Changing a minibinder against archease, one variant at a time

The starting design was a 64-residue helical minibinder directed at a bacterial archease.

Target sequence: MRYRYIDHTSDLGVEIYGQNLEALFANSLFAIFDNILDLNTVAIKETRKIELSGSTTEDLLMDWLRELVFIFATQFFIAKQVDQIVIKDNKLSAQISGERFDAARHKIKIEIKTPTYYMFKIDQTDKGYQATVVFDV

Starting binder sequence: MSSAESLRRLYERFKRSKNFEEYAEEFRALVSSMEYKSDEEKEMVIKFLENQMKSEYRKRFLKR

The predicted pose of the binder on its target:
């Protein structure tokens, strides 16, 4: 299970899982774009590189989520998958792939405005990591 | 430097700035010069950026 919904009245709340931090971040990308549209309609045509650093792991995850929303909102890039991701010493280096939004082929299900700090957290569990994120939609 | 990197750098400068109106004009000018499929796409990008700037301004200075 990569993510599940949490009960929330007007926004999009998710709980995201990963066996390690890299999996958690990859599954958070999936959670965003699986809600934006039907990923079965998305082809792999382009790549993007993302380089981030943060003060804490939670700050790094927030910046990762913000970057994904930013490149979609400003470049119309739909991220279908994480090709490579390395997280070490609160630094992230990743390559993601997907394609540009095309209104003839893609239908937006939910418009995500921003991840929020409301209930935002990362917990360690016996199965790895779990993150709670609420998006303003 | 690519246009996408220019937008990113301008946004990071805004986050450190206290002048929302000045940066809103710069973002509109920059987006208008970028290659998008339509004026509708440009307005969507501008609206997104303006909303992000308003959210950052409220969080930083106006606490409500």

All structures and effects described here came from comparing computed models, and none was measured.

The binder lay with its first and third helices against a target helix. Binder Leu7, Tyr11, Val45, Phe48 and Leu49 covered a patch around target Phe70 and Thr74. At its edges, binder Arg8 formed a salt bridge with target Glu67, and binder Glu41 formed one with target Arg100. Each variant was made from the best design so far, called the template. All changes were in the binder.

1. With E40Q, Q52E and R58Y, the binder's predicted hold on the target tightened. Glu40 had lacked a steady contact, whereas neutral Gln40 rested against target Phe101. Gln52 had hydrogen-bonded to the backbone of target Lys113, but Glu52 only grazed target Thr114. Neither residue at position 58 made a lasting contact. The pose shifted, bringing binder Met44 onto target Phe72 and binder Lys47 into a salt bridge with target Glu111, while binder Tyr36 and Val45 lost contacts with target Thr74. No single change could be credited, and all three entered the template.

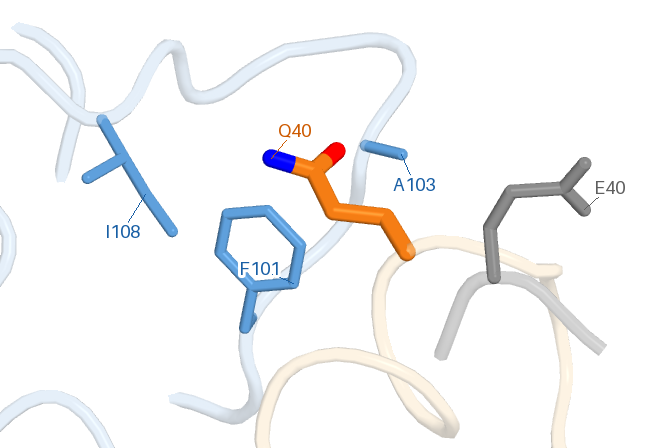
E40Q near target Phe101, Ala103 and Ile108, with the old binder laid onto the new pose, the old side chain gray, the new one orange and target residues blue. Here and below, any dashes link polar atoms that lie close in one sampled model; the discussion ignores those that don't recur across predictions.

2. Following F20L, K47R and S55Q, the target was predicted to be bound less well than by the template. Arg47 kept the salt bridge to target Glu111 and also lay against that residue. Gln55 brushed target Asp136, where Ser55 had made no steady contact, and position 20 stayed off the interface. These contacts did not explain the loss, and the template was kept.

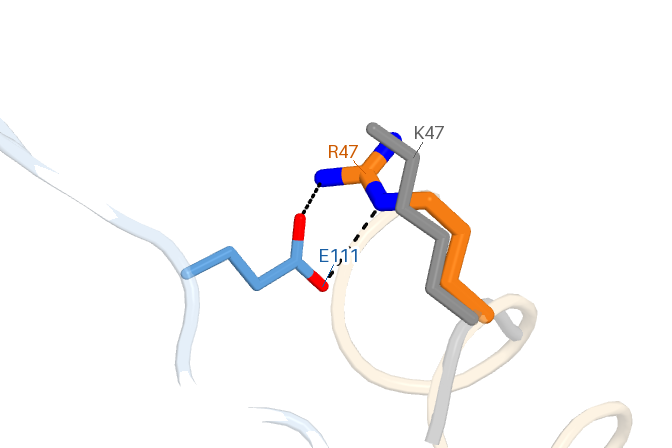
K47R beside target Glu111.

3. The interaction made by the F14L variant lost predicted strength against the template. Neither Phe14 nor Leu14, in the first helix, touched the target steadily. The larger ring may have supported the binder's own fold, although the contacts could not show this. Phe14 stayed.

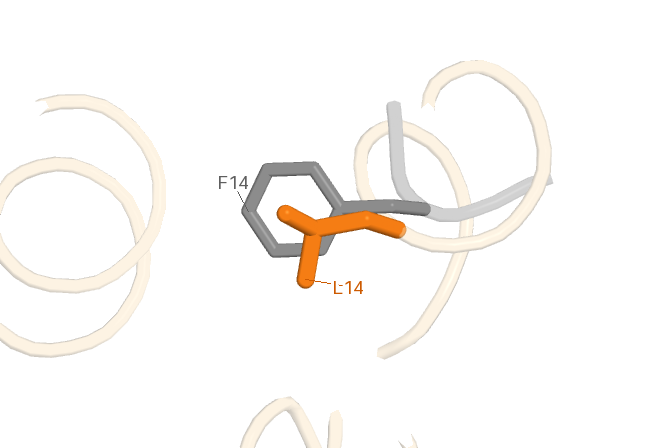
F14L, with no target residue close enough to be drawn.

4. The variant with L7T, N51G and R60A was modelled as a looser binder than the template. Leu7 had lain against target Thr74, and Thr7 touched both Thr74 and Phe70. Asn51 had leaned on target Lys113, but Gly51 hardly reached Lys113 or Thr114. Position 60 remained out of contact. New contacts elsewhere, including a salt bridge from binder Glu52 to target Arg66, did not rescue the variant, which was dropped. Glycine and threonine suit helices poorly, which may have contributed.

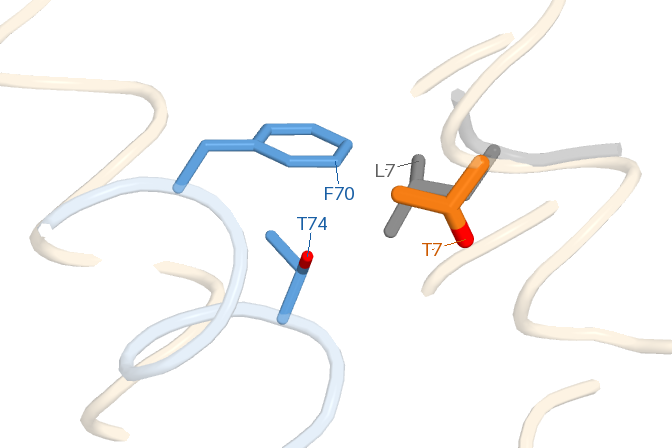
L7T beside target Phe70 and Thr74.

5. Once M44I and N51S were introduced, binding was expected to decrease relative to the template. Met44 had reached target Phe72, Phe76 and Phe101, whereas the shorter, branched Ile44 met only Phe72 and Ala73. Ser51 kept the contact with target Lys113 and added hydrogen bonds to Thr114 and Asp136. The pose shifted, with binder Tyr11 and Glu52 gaining polar contacts and binder Phe48 leaving target Thr74. Poorer coverage of the aromatic rings may have outweighed the new bonds. Neither change was kept.

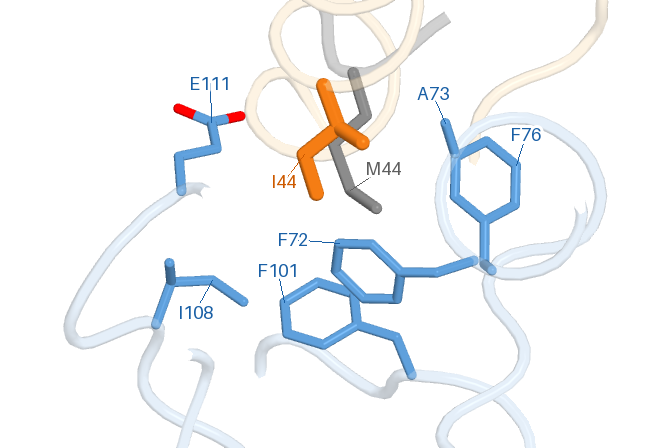
M44I among target Phe72, Ala73, Phe76 and Phe101.

6. With K47R alone, the predicted hold was essentially unchanged. Both positive side chains paired with target Glu111, and arginine's extra contact with it brought no evident benefit. This suggested that the loss in variant 2 involved F20L or S55Q. Lys47 was retained.

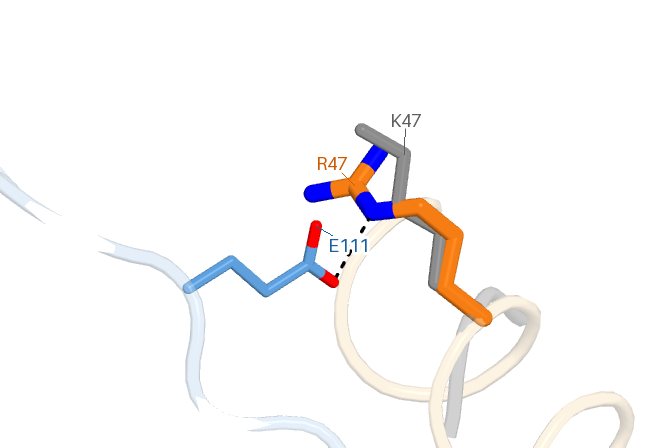
K47R next to target Glu111.

7. Following N51S and S55Q, the target was predicted to be bound better than by the template. Where Asn51 had only leaned on target Lys113, Ser51 fitted against Lys113 and Thr114 and hydrogen-bonded to Thr114 and Asp136. Its small hydroxyl side chain seemed well suited to these polar strand residues. Gln55 reached target Thr116, which Ser55 had not. As the pose shifted, binder Lys15 met target Arg66 and binder Lys47 met target Lys113. Binder Glu12 came near the like-charged target Glu67, and binder Ala4 and Tyr36 lost their contacts. Both changes were carried forward, although each had earlier appeared in a losing combination.

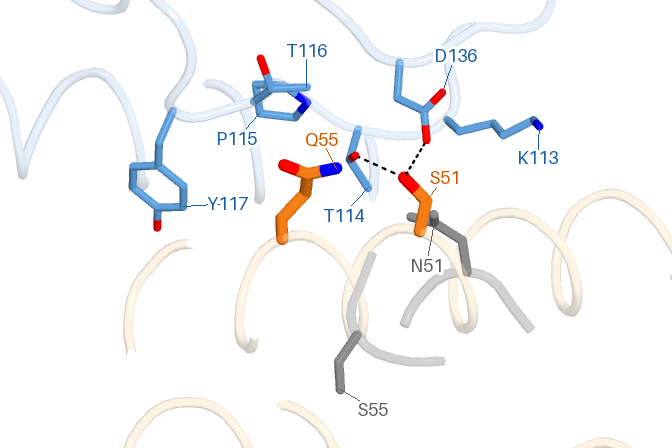
N51S and S55Q along target Lys113, Thr114, Thr116, Tyr117 and Asp136.

8. The interaction made by the V45T variant gained predicted strength over the template. Val45 had rested against target Phe76, while Thr45 hydrogen-bonded to the backbone of target Ala73. Threonine is close to valine in shape but carries a hydroxyl, so it probably satisfied a backbone carbonyl without needing more room. Binder Tyr36 also regained target Phe76. This variant became the template.

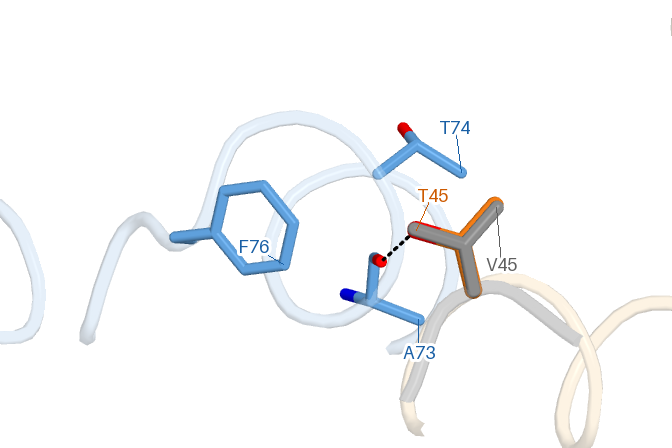
V45T beside target Ala73, Thr74 and Phe76.

9. A variant carrying Y11F, K47R and K59H came out as a probably looser binder in the model. Phe11 still lay against target Phe70, and Arg47 kept the contacts with target Glu111 and Lys113. His59 stayed on target Tyr117 and removed the like-charge approach of Lys59 to target Arg66. However, binder Gln55 and Tyr58 lost Tyr117, and binder Lys15 lost Arg66. Any relief of repulsion was apparently too small, and the changes were discarded.

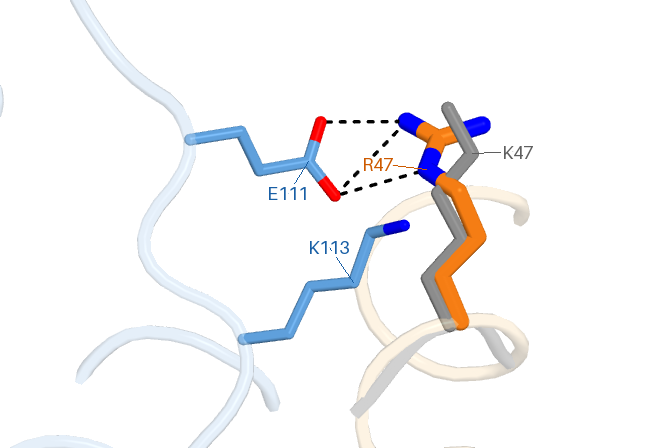
K47R beside target Glu111 and Lys113.

10. Once K47R was tried alone on the current template, binding was expected to stay level. Arginine, like lysine, bridged to target Glu111 and lay against target Lys113. Either long, positive side chain seemed to serve, which pointed to the other changes as the trouble in variant 9. The template kept Lys47.

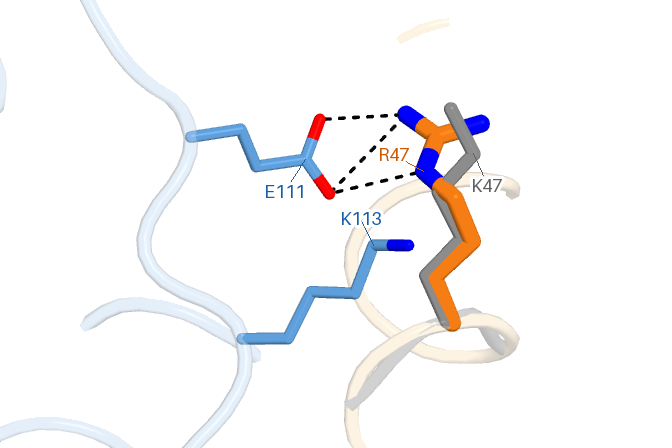
K47R with target Glu111 and Lys113.

11. With Y11I, M44E and Y58R, the predicted hold loosened greatly. No reliable pose emerged, so the new contacts could not be read. In the template, Tyr11 had covered target Phe70, Met44 had covered Phe72 and Phe76, and Tyr58 had met Tyr117. Placing a charge among the rings near position 44 was plausibly costly, but all three changes disturbed contacts with aromatic residues at once. None was adopted.

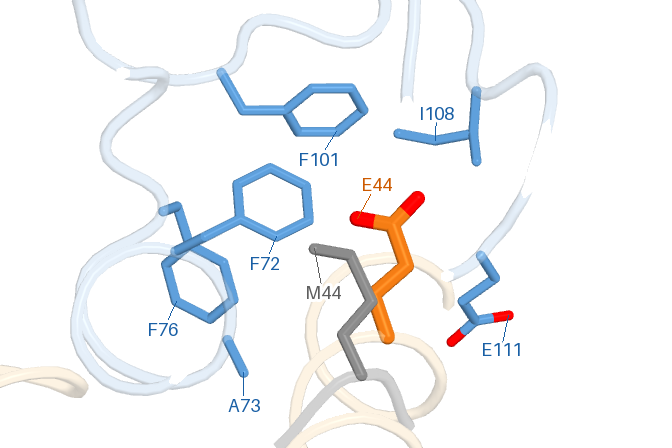
M44E near target Phe72, Phe76 and Glu111, with the variant laid onto the earlier design's pose.

12. Following Y11F alone, the target was predicted to be bound less well than by the template. Both rings lay against target Phe70, and the only contact lost was elsewhere, between binder Tyr36 and target Phe76. The tyrosine hydroxyl therefore seemed useful, though the contacts did not reveal why. Tyr11 stayed.

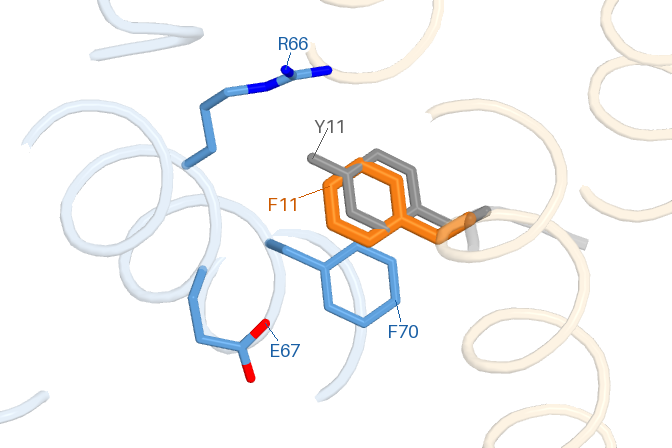
Y11F beside target Arg66, Glu67 and Phe70.

13. The interaction made by the E52Q variant lost a great deal of predicted strength. In the template, Glu52 formed a salt bridge with target Arg66 and lay against Thr114. Gln52 hydrogen-bonded to Thr114 but gave up the bridge, and binder Gln55 lost target Tyr117. Since the two side chains are nearly the same size, the negative charge was probably what mattered in this pose. Glu52 was kept.

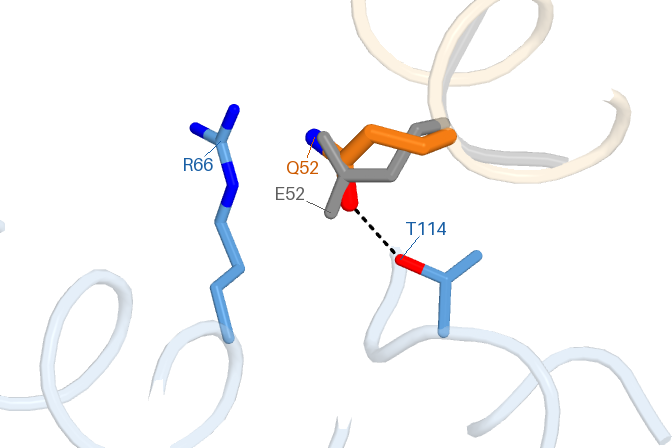
E52Q beside target Arg66 and Thr114.

14. The variant with Y11F, N19D and M44I was computed to be a far looser binder than the template. Phe11 remained on target Phe70, and position 19, in a loop, made no steady contact before or after. Ile44 kept the contacts of Met44 with target Phe72 and Phe76 and added Ala73, while binder Lys15 lost target Arg66 and binder Gln55 lost target Tyr117. The drop exceeded that of Y11F alone, perhaps because branched isoleucine fitted less comfortably than flexible methionine, but N19D could not be excluded. The template stood.

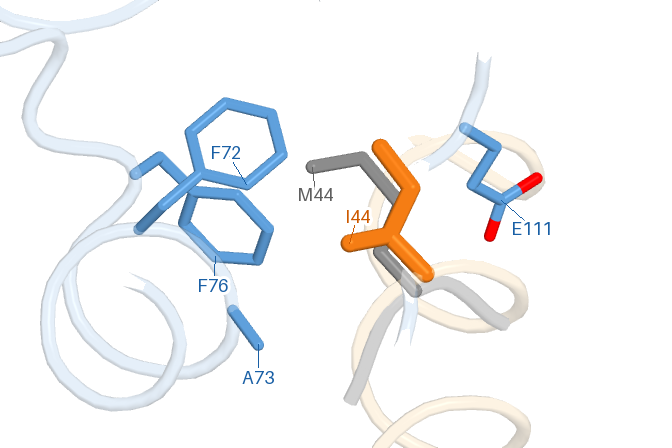
M44I beside target Phe72, Ala73 and Phe76.

15. Once F14Q, M44T and Y58M were introduced, binding was expected to fall sharply, and the model could not place the binder with confidence. Phe14 had only skimmed target Arg66, Met44 had lain against target Phe72 and Phe76, and Tyr58 had lain against target Tyr117. Polar residues at positions 14 and 44 may have weakened the fold and the interface together. The variant was set aside.

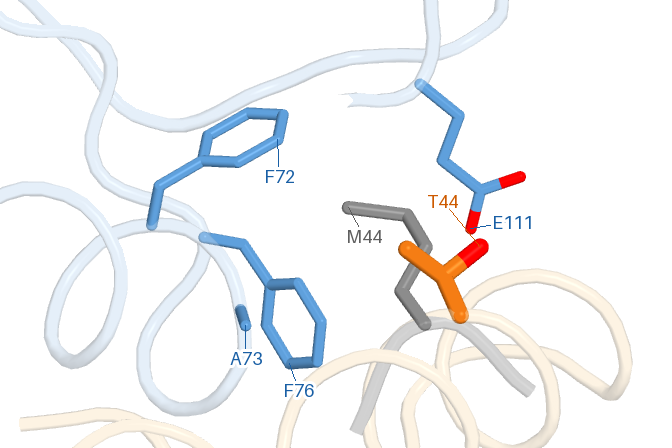
M44T near target Phe72, Ala73 and Phe76, with the variant laid onto the earlier design's pose.

16. With Y11F, K37F and Q55E, the predicted hold loosened markedly. Phe11 kept target Phe70. Lys37 had sat against the like-charged target Arg100, whereas Phe37 lay against target Phe76, which binder Tyr36 lost. Gln55 had touched target Thr116 and Tyr117, but Glu55 touched Thr114 and Thr116, possibly bringing an unwelcome charge near target Asp136. Elsewhere, binder Ala4 and Glu52 gained contacts and binder Lys15 lost one. Ending the like-charge approaches of binder Lys37 and Glu12 was not enough, and the template was kept.

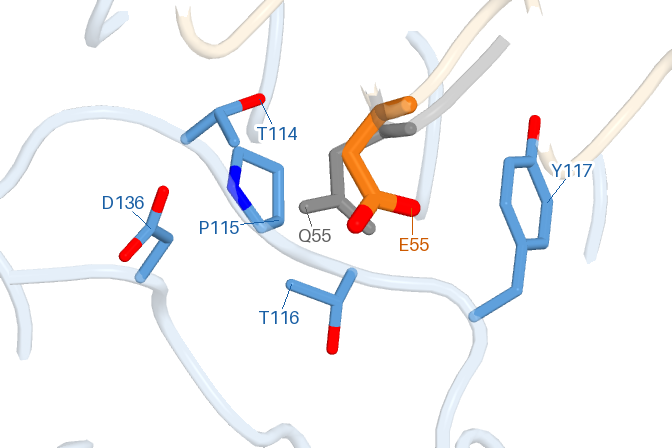
Q55E beside target Thr114, Thr116, Tyr117 and Asp136.

The best design was variant 8, which carried E40Q, V45T, N51S, Q52E, S55Q and R58Y. Its interface was modelled with confidence, and it was predicted to bind far better than the starting design.

Final binder sequence: MSSAESLRRLYERFKRSKNFEEYAEEFRALVSSMEYKSDQEKEMTIKFLESEMKQEYYKRFLKR

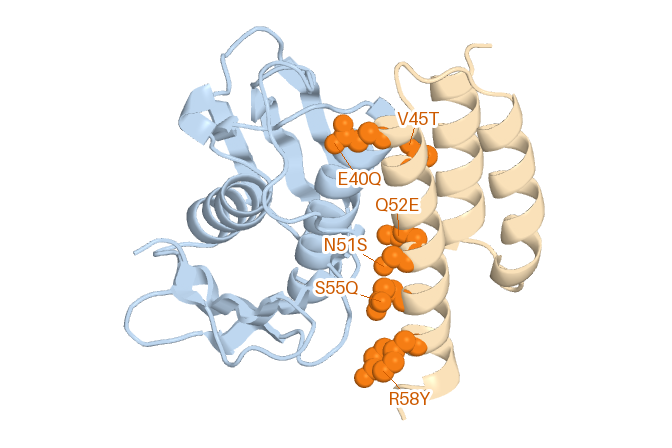
The final complex, with the target pale blue, the binder pale orange and the side chains that differ from the start shown as orange spheres.

Against this target, the predictions favored covering the exposed aromatic rings with large side chains: binder Tyr11 and Phe48 over target Phe70, Met44 over Phe72 and Phe76, and Tyr58 beside Tyr117. Around these they favored well-placed polar groups. Single changes supported a negative charge at binder position 52 for target Arg66, threonine at 45 for the backbone of target Ala73, and either lysine or arginine at 47 for target Glu111. Binder Ser51 by target Thr114 and Asp136, Gln55 by Thr116, and Gln40 by Phe101 were favored only in combinations, as was Tyr58.

The predictions argued against neutralizing binder Glu52, removing the hydroxyl of Tyr11, or shrinking Phe14, even though it hardly met the target. Every variant that replaced Met44 with a branched or charged residue also fared worse, although that change was never made alone.